# Mutating a nanobody against an ArnR1-like winged helix-turn-helix protein

The target, an archaeal ArnR1-like winged helix-turn-helix domain-containing protein: MTNFAEKYLKDTLKAIYSFGSNLITVRRIRTYLRIKGSDRSKISLISRSLKLLERDGFLKRNGSRNPMSYKIVFLKEELTIPEIVFCIMKEKKISR

The starting nanobody, numbered sequentially along its chain: QVQLVESGGGLVRPGGSLRLSCAASGSSFIFNLMGWYRQAPGKQRELVARILLAGGTRYADSVKGRFTISRDNAKNAVYLQMNSLKPEDTAVYYCNALRAGGALLNYWGQGTQVTVSS

Predicted complex (target, then binder):
């Protein structure tokens, strides 16, 4: 994970933590981050960040595809953004 | 099934020390995050200390310099050394462990009472 990808993971989480509801989409995140819908490269980085969060269990899909949406499966007050980023990026998983 | 078991709580006078231990049983994996929370009567549960698998630590401001968290990955255990204890530290202390990957596995112990009283 590059520093650029880590930046977008952090920014995506900041947006998620700002939401009053548990409905997470690329559109809500890019609107929060003031990223235009035409900026395909930045939108791709947001989408990658959501997929990483889903892969590791922090988000679950709602089953919708138009648009793809997610929900948080943890309590925001119990995890900080740096801790989530650490779990995704800096943790070497040890199989036993 | 995974179980977190705390030990080391008790009654101690102000200025004293206690060492809390928490061991995970039934787990074939190591946790990304381990830590200690506490809850005093009538208050919300609060983070006391947390330790990352790589060793990075975080402490509540109220315990910095007095408490030290450590972990033993071979034993799948986390420890809290509590020095210079104050009556304000009186609470039930809960062990917490989290594993991310495929699913978010978040486990809590039953709690151990720490009472600091003259």
């Amino acid at each position: 994970m590059t520093n650029f990808a880590e930046k977008y993971l952090k920014d995506t989480l900041k947006a998620i933590y700002s939401f009053g509801s548990n409905l997470i989409t690329v559109r809500r995140i890019r609107t929060y981050l003031r990223i235009k819908g035409s900026d395909r490269s930045k939108i791709s980085l947001i989408s990658r960040s959501l997929k990483l969060l889903e892969r590791d269990g922090f988000l679950k899909r709602n089953g919708s595809r138009n648009p793809m949406s997610y929900k948080i499966v943890f309590l925001k007050e119990e995890l900080t953004i740096p801790e989530i980023v650490f779990c995704i990026m800096k943790e070497k998983k040890i199989s036993r | 099934q995974v179980q977190l078991v705390e030990s080391g709580g008790g009654l101690v006078r102000p200025g004293g020390s206690l060492r809390l231990s928490c061991a995970a049983s039934g787990s074939s994996f190591i946790f990304n995050l381990m830590g200690w929370y506490r809850q005093a009567p009538g208050k919300q549960r609060e983070l006391v200390a947390r330790i990352l698998l790589a060793g990075g630590t975080r402490y509540a401001d109220s315990v910095k310099g007095r408490f030290t968290i450590s972990r033993d990955n071979a034993k799948n255990a986390v420890y809290l050394q509590m020095n210079s204890l104050k009556p304000e530290d009186t609470a039930v202390y809960y062990c917490n462990a989290l594993r991310a990957g495929g699913a978010l596995l978040n486990y809590w112990g039953q709690g151990t009472q720490v009472t600091v009283s003259s």

All structures and binding effects here are computed predictions, not experimental measurements.

## What happens when the nanobody's Leu104 is mutated to Val?

Predicted affinity falls sharply. In the starting design, this CDR3 leucine rests against the target's Gly57, Phe58 and Phe74. With valine, no reliable complex is predicted. The shorter side chain may be unable to reach this hydrophobic patch, and the starting design remains the current lead.

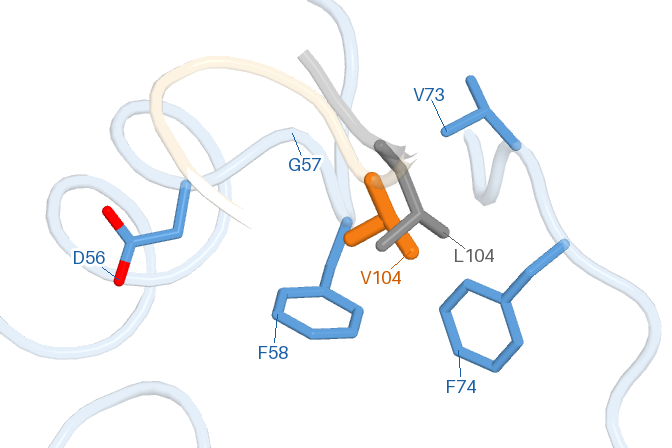
Leu104 to Val, overlaid on the earlier pose by target Gly57, Phe58 and Phe74, with the old side chain gray, the new one orange and target residues blue. Here and below, any dashes link polar atoms that lie close in one sampled model; the text counts only contacts that most of the models share.

## What do Ala103 to Gly and Asn106 to Leu do together?

The candidate ranks far lower and has no dependable binding pose. Both CDR3 residues make only light contact in the current lead, Ala103 with the target's Asp56 and Gly57, and Asn106 with its Glu78. Glycine might loosen the loop, and leucine is a poor partner for an acid, but the two effects cannot be separated.

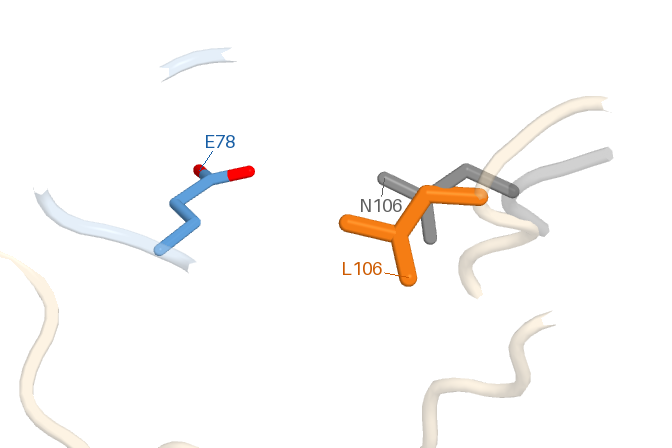
Asn106 to Leu, overlaid on the earlier pose by target Glu78.

## How does the design respond to Ile30 to Val and Ala54 to Thr?

Predicted affinity rises, and this candidate becomes the current lead. In CDR1, Ile30 lies against the target's Arg96, whereas Val30 meets its Ile94, a more natural hydrophobic partner. In CDR2, position 54 stays on the target's Phe86, where threonine offers more surface than alanine. Either mutation could account for the gain.

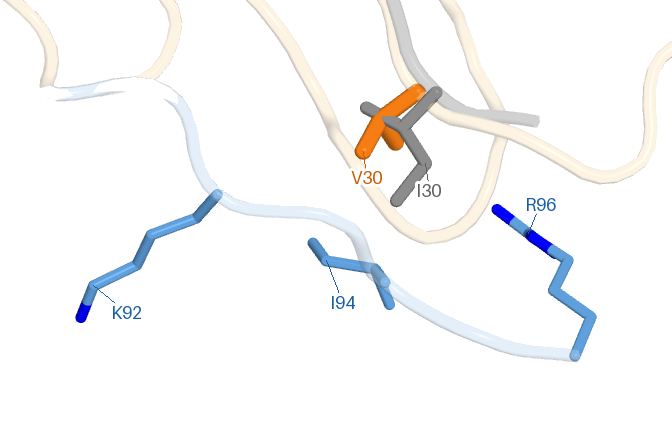
Ile30 to Val, with target Lys92, Ile94 and Arg96.

## What follows from Val30 to Ile with Asn32 to Tyr?

Predicted affinity drops steeply, and the pair is discarded. The current lead sets Val30 on the target's Ile94 and Asn32 on its Cys87, while the candidate cannot be placed with confidence. Since the starting design accommodates Ile30, crowding by the large tyrosine is the likelier cause, though it is not tested alone.

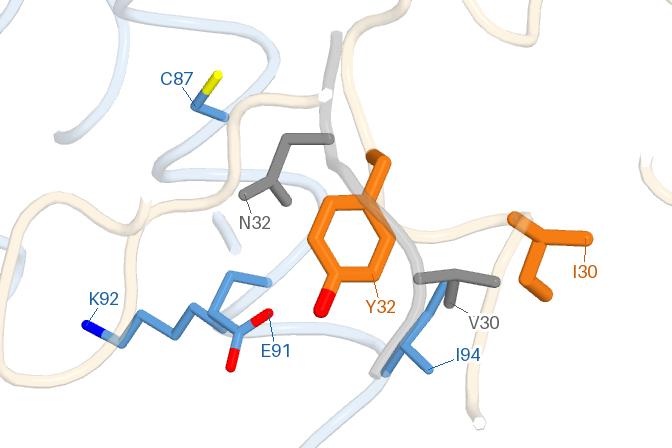
Asn32 to Tyr and Val30 to Ile, with target Cys87, Glu91, Lys92 and Ile94.

## What is the effect of Arg58 to Lys?

The candidate ranks much lower. Arg58, in CDR2, forms a salt bridge with Glu83 on a target helix, and with lysine the predicted pose becomes uncertain. Positive charge alone is evidently not enough. Arginine's longer reach and its flat tip, which can donate several hydrogen bonds, probably matter too.

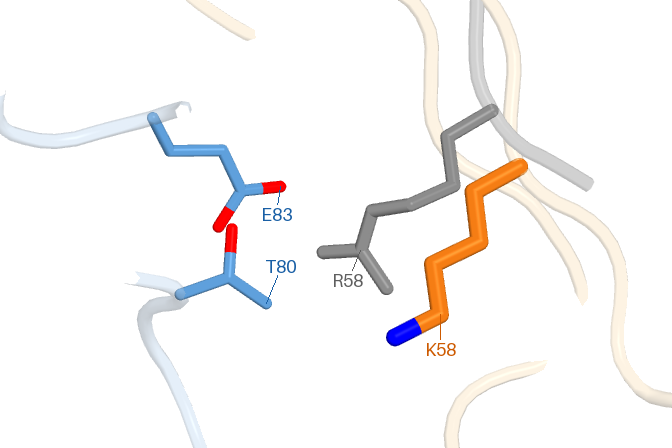
Arg58 to Lys, with target Thr80 and Glu83.

## How does Leu104 to Trp fare?

Predicted affinity falls a long way. Leucine's packing on the target's Gly57, Phe58 and Phe74 gives way to an unreliable pose. Tryptophan is probably too bulky, and together with the valine result, this suggests a site that is particular about size and shape.

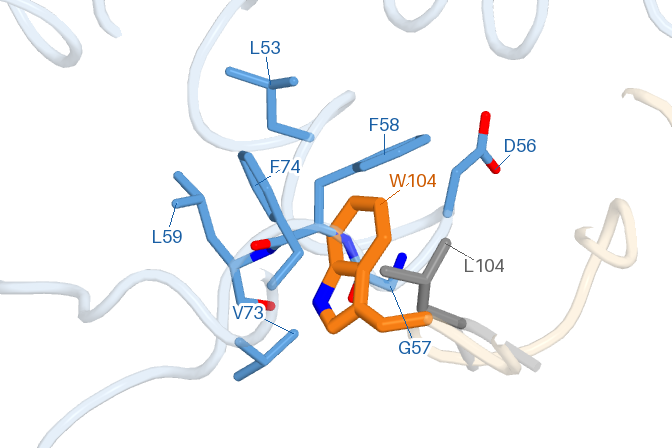
Leu104 to Trp, overlaid on the earlier pose by target Gly57, Phe58, Phe74 and their neighbours.

## What comes of Ala103 to Phe?

This candidate ranks far below the current lead and yields no convincing complex. Ala103 only grazes the target's Asp56 and Gly57. An aromatic ring may find no room there, or may disturb the loop that positions the neighbouring Leu104.

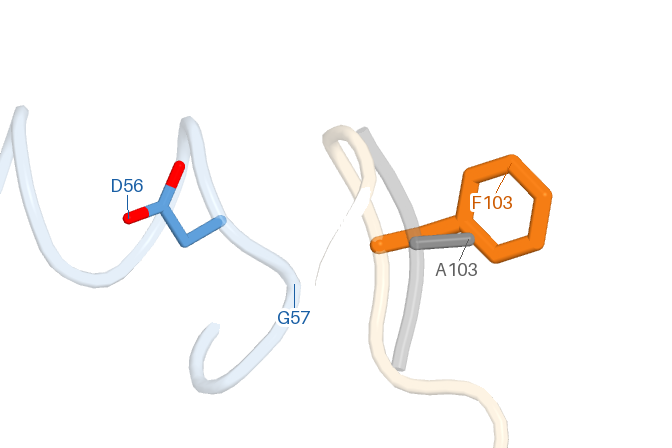
Ala103 to Phe, overlaid on the earlier pose by target Asp56 and Gly57.

## What does Leu53 to Ser do?

The candidate ranks higher and takes over as the current lead. Leu53, in CDR2, presses on the target's Phe86 and Lys92, while serine just brushes Phe86. The nanobody's Val30 also loses its packing on the target's Ile94. These thinner contacts do not explain the gain, although a small polar residue may be easier to accommodate beside the lysine.

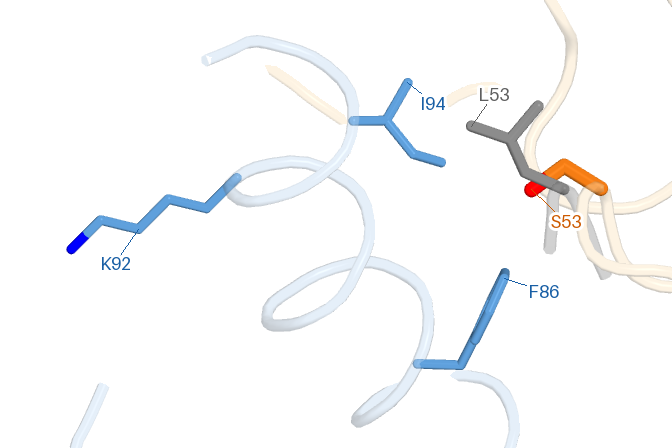
Leu53 to Ser, with target Phe86, Lys92 and Ile94.

## What happens with Asn32 to Gly and Arg50 to Leu?

Predicted affinity falls heavily, and no trustworthy pose remains. In the current lead, Asn32 sits on the target's Cys87. Arg50, in CDR2, donates a hydrogen bond to the backbone of the target's Glu78, and both packs against and forms a salt bridge with its Glu83. Leucine can make neither polar bond, which is a plausible cause, but glycine may contribute as well.

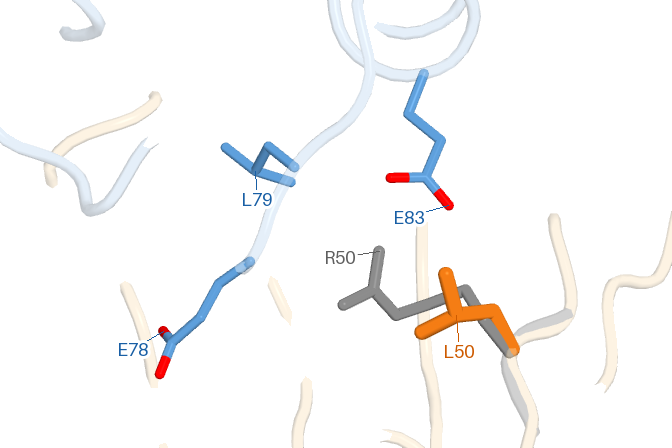
Arg50 to Leu, overlaid on the earlier pose by target Glu78, Leu79 and Glu83.

## How does Thr54 to Asp affect the design?

Predicted affinity rises, making this the current lead. Both threonine and aspartate lie against the target's Phe86, so the contacts offer no clear explanation. The negative charge may suit the lysine-rich stretch that follows Phe86, though Asp54 forms no salt bridge.

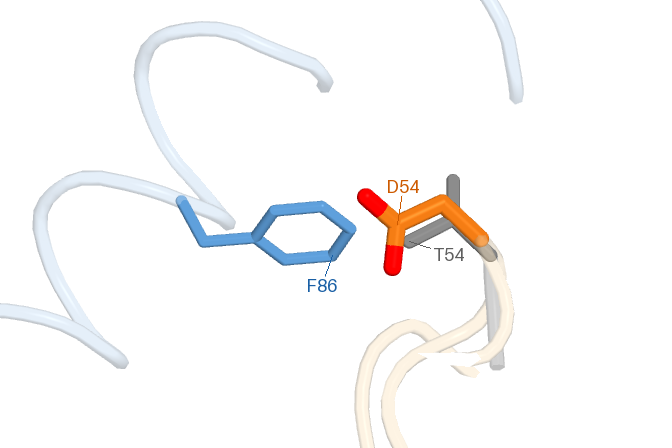
Thr54 to Asp, with target Phe86.

## What is the result of Gly56 to Ile?

The candidate ranks about the same, and the current lead keeps its glycine. Neither residue at this CDR2 position makes lasting contact with the target, so the added hydrophobic bulk appears to have nothing to bind.

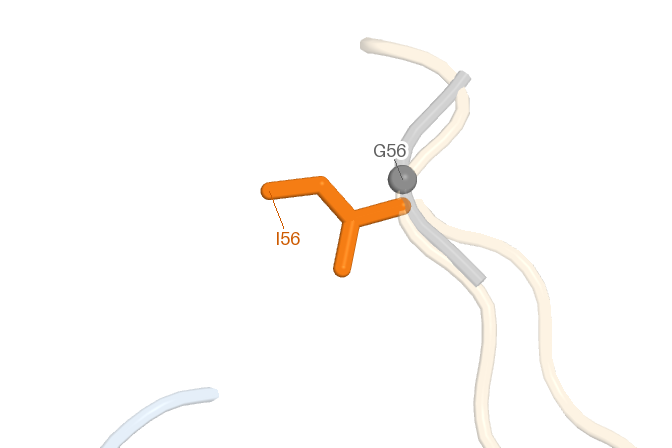
Gly56 to Ile, with no target residue close enough to be drawn.

## What do Arg58 to Gly and Gly101 to Ser do together?

The candidate ranks far lower. Gly58 gives up the arginine's packing on the target's Thr80 and its salt bridge with Glu83. In CDR3, position 101 trades a backbone-to-backbone hydrogen bond with the target's Asp56 for a hydrogen bond to its Glu91. The earlier lysine result makes the missing arginine the main suspect.

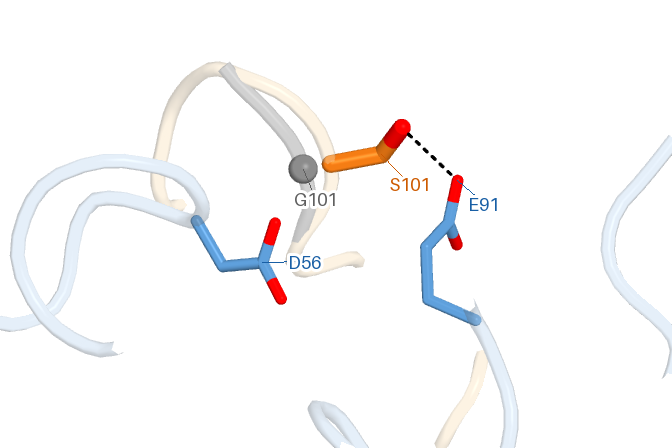
Gly101 to Ser, with target Asp56 and Glu91.

## What follows from Asp54 to His with Leu104 to Gly?

Predicted affinity plunges, and the candidate finds no reliable pose. In the current lead, Asp54 contacts the target's Phe86, and Leu104 covers its Gly57 and Phe58. Removing the leucine side chain could be enough, given how valine and tryptophan fare there, but histidine's share is unknown.

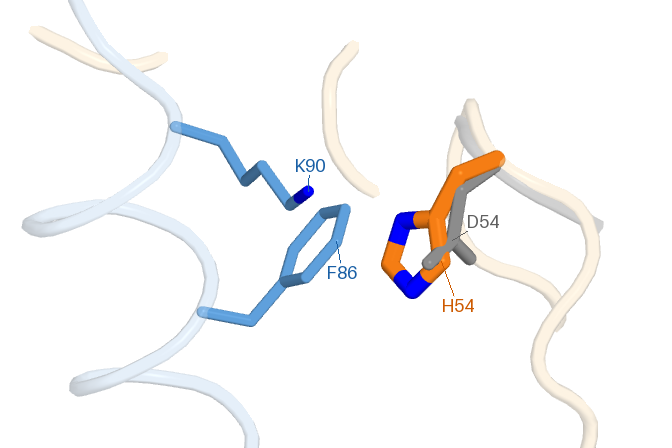
Asp54 to His, overlaid on the earlier pose by target Phe86 and Lys90.

## How does Val30 to Pro fare?

Predicted affinity is essentially unchanged, so valine stays. By now Val30 only skims the target's Ile94, and proline makes no persistent contact. The framework's Tyr37 also loses a hydrogen bond to the backbone of the target's Glu78, which suggests that neither contact is essential.

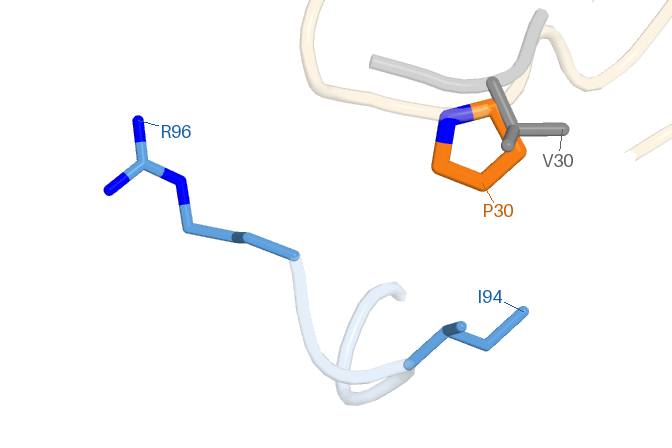
Val30 to Pro, with target Ile94 and Arg96.

## What does Gly101 to Ser do on its own?

The candidate ranks level with the current lead and is not carried forward. Glycine's backbone hydrogen bond with the target's Asp56 fades to a light touch, at little apparent cost. This points to Arg58 to Gly as the source of the large drop when the two mutations are combined.

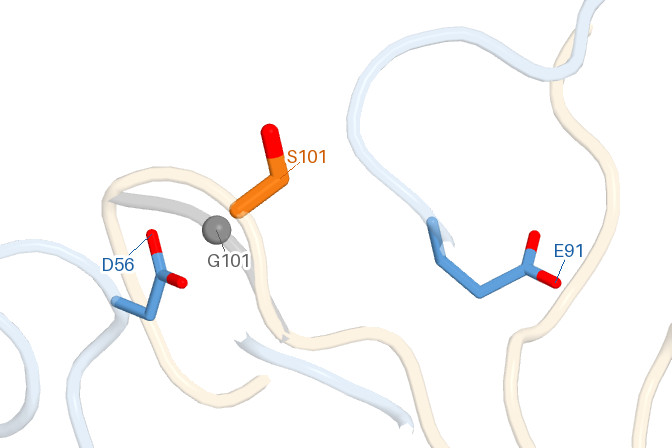
Gly101 to Ser, with target Asp56 and Glu91.

## What comes of Asn32 to Asp and Arg99 to Tyr?

Predicted affinity rises, and the candidate becomes the current lead. Asn32 lies against the target's Cys87 and Ile94. Asp32 keeps Cys87, packs against Lys90, and forms salt bridges with Lys90 and Lys92. In CDR3, Arg99 grazes the target's Ile94, Ser95 and Arg96, while Tyr99 has no stable contact. Elsewhere, the nanobody's Ser53 settles onto the target's Phe86, and Tyr37 loses its hydrogen bond to Glu78.

The new salt bridges are an appealing explanation, but removing an arginine near the target's basic tail could also help, and neither mutation is tested alone.

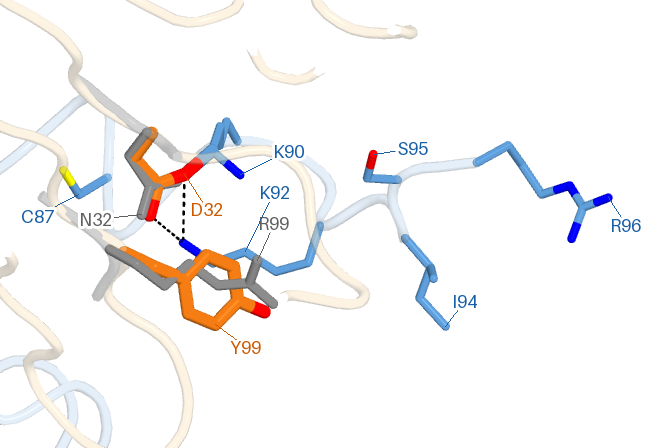
Asn32 to Asp and Arg99 to Tyr, with target Cys87, Lys90, Lys92, Ile94, Ser95 and Arg96.

## What happens with Ser28 to Arg and Ser53 to Asp?

The candidate ranks lower and is set aside. Ser28, in CDR1, lightly touches the target's Ile94 and Ser95, while Arg28 makes no steady contact. Asp53 keeps serine's packing on the target's Phe86 and adds packing and a salt bridge with Lys90, so the contacts do not explain the loss. Arg28 may be repelled by the basic tail, or Asp53 may crowd negative charge near the nanobody's Asp32 and Asp54.

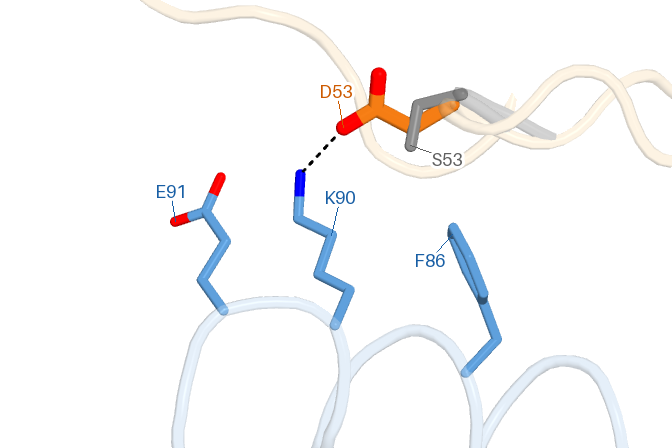
Ser53 to Asp, with target Phe86, Lys90 and Glu91.

## How does the design respond to Ser28 to Thr and Val30 to Leu?

Predicted affinity holds about steady, and the current lead stands. Thr28 lacks serine's faint contacts with the target's Ile94 and Ser95, and position 30 does not engage the target as either valine or leucine. Ser53 also loses its packing on the target's Phe86, with no evident penalty.

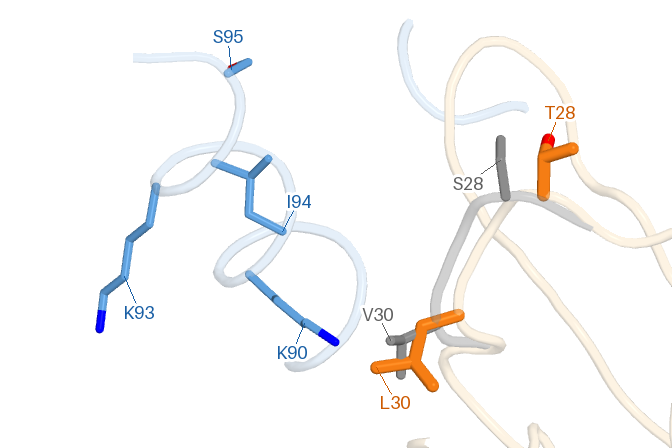
Ser28 to Thr and Val30 to Leu, with target Lys90, Lys93, Ile94 and Ser95.

## Which design ranks highest overall?

The best is the candidate that introduces Asn32 to Asp and Arg99 to Tyr. It also carries Ile30 to Val, Leu53 to Ser and Ala54 to Asp, the last by way of threonine. It ranks far higher than the starting design, although its predicted interface is only moderately confident.

Its sequence: QVQLVESGGGLVRPGGSLRLSCAASGSSFVFDLMGWYRQAPGKQRELVARILSDGGTRYADSVKGRFTISRDNAKNAVYLQMNSLKPEDTAVYYCNALYAGGALLNYWGQGTQVTVSS

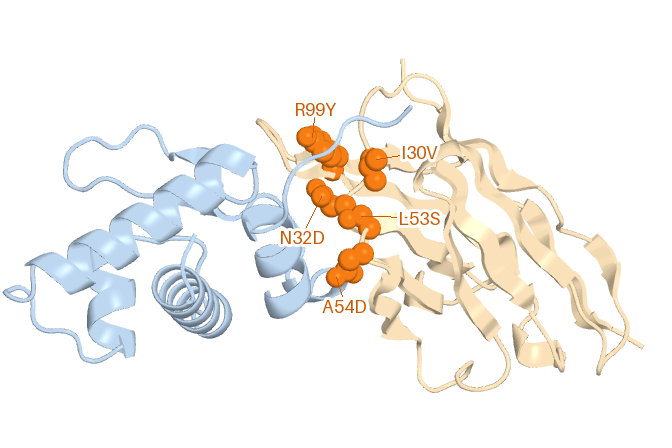
The final complex, with the target pale blue, the nanobody pale orange and side chains that differ from the start as orange spheres.

## What does this target want from a binder?

The predictions favor arginines facing the target's Glu83. The nanobody's Arg50 and Arg58 both form salt bridges with it, while Arg50 also bonds to the backbone of Glu78 and Arg58 rests on Thr80. The evidence is clearest at position 58, where even lysine ranks far lower.

They also favor closely fitted hydrophobic contacts, above all Leu104 on the target's Gly57 and Phe58. Around it, Leu98 meets the target's Leu79, Ala100 meets Phe58 and Cys87, and Leu33 meets Glu83 and Cys87. Backbone hydrogen bonds link Gly102 to the target's Arg55 and Ala100 to its Lys92.

Toward the target's C-terminus, the favored arrangement is a compact acid at nanobody position 32 facing Lys90 and Lys92, with Leu52, a small Ser53 and Asp54 around Phe86. Positions 30, 56 and 101 tolerate some change in the later designs.

The predictions argue against replacing either arginine, resizing Leu104, or placing an aromatic ring at position 103 and probably at 32. They also show that an extra salt bridge does not guarantee a higher-ranking design.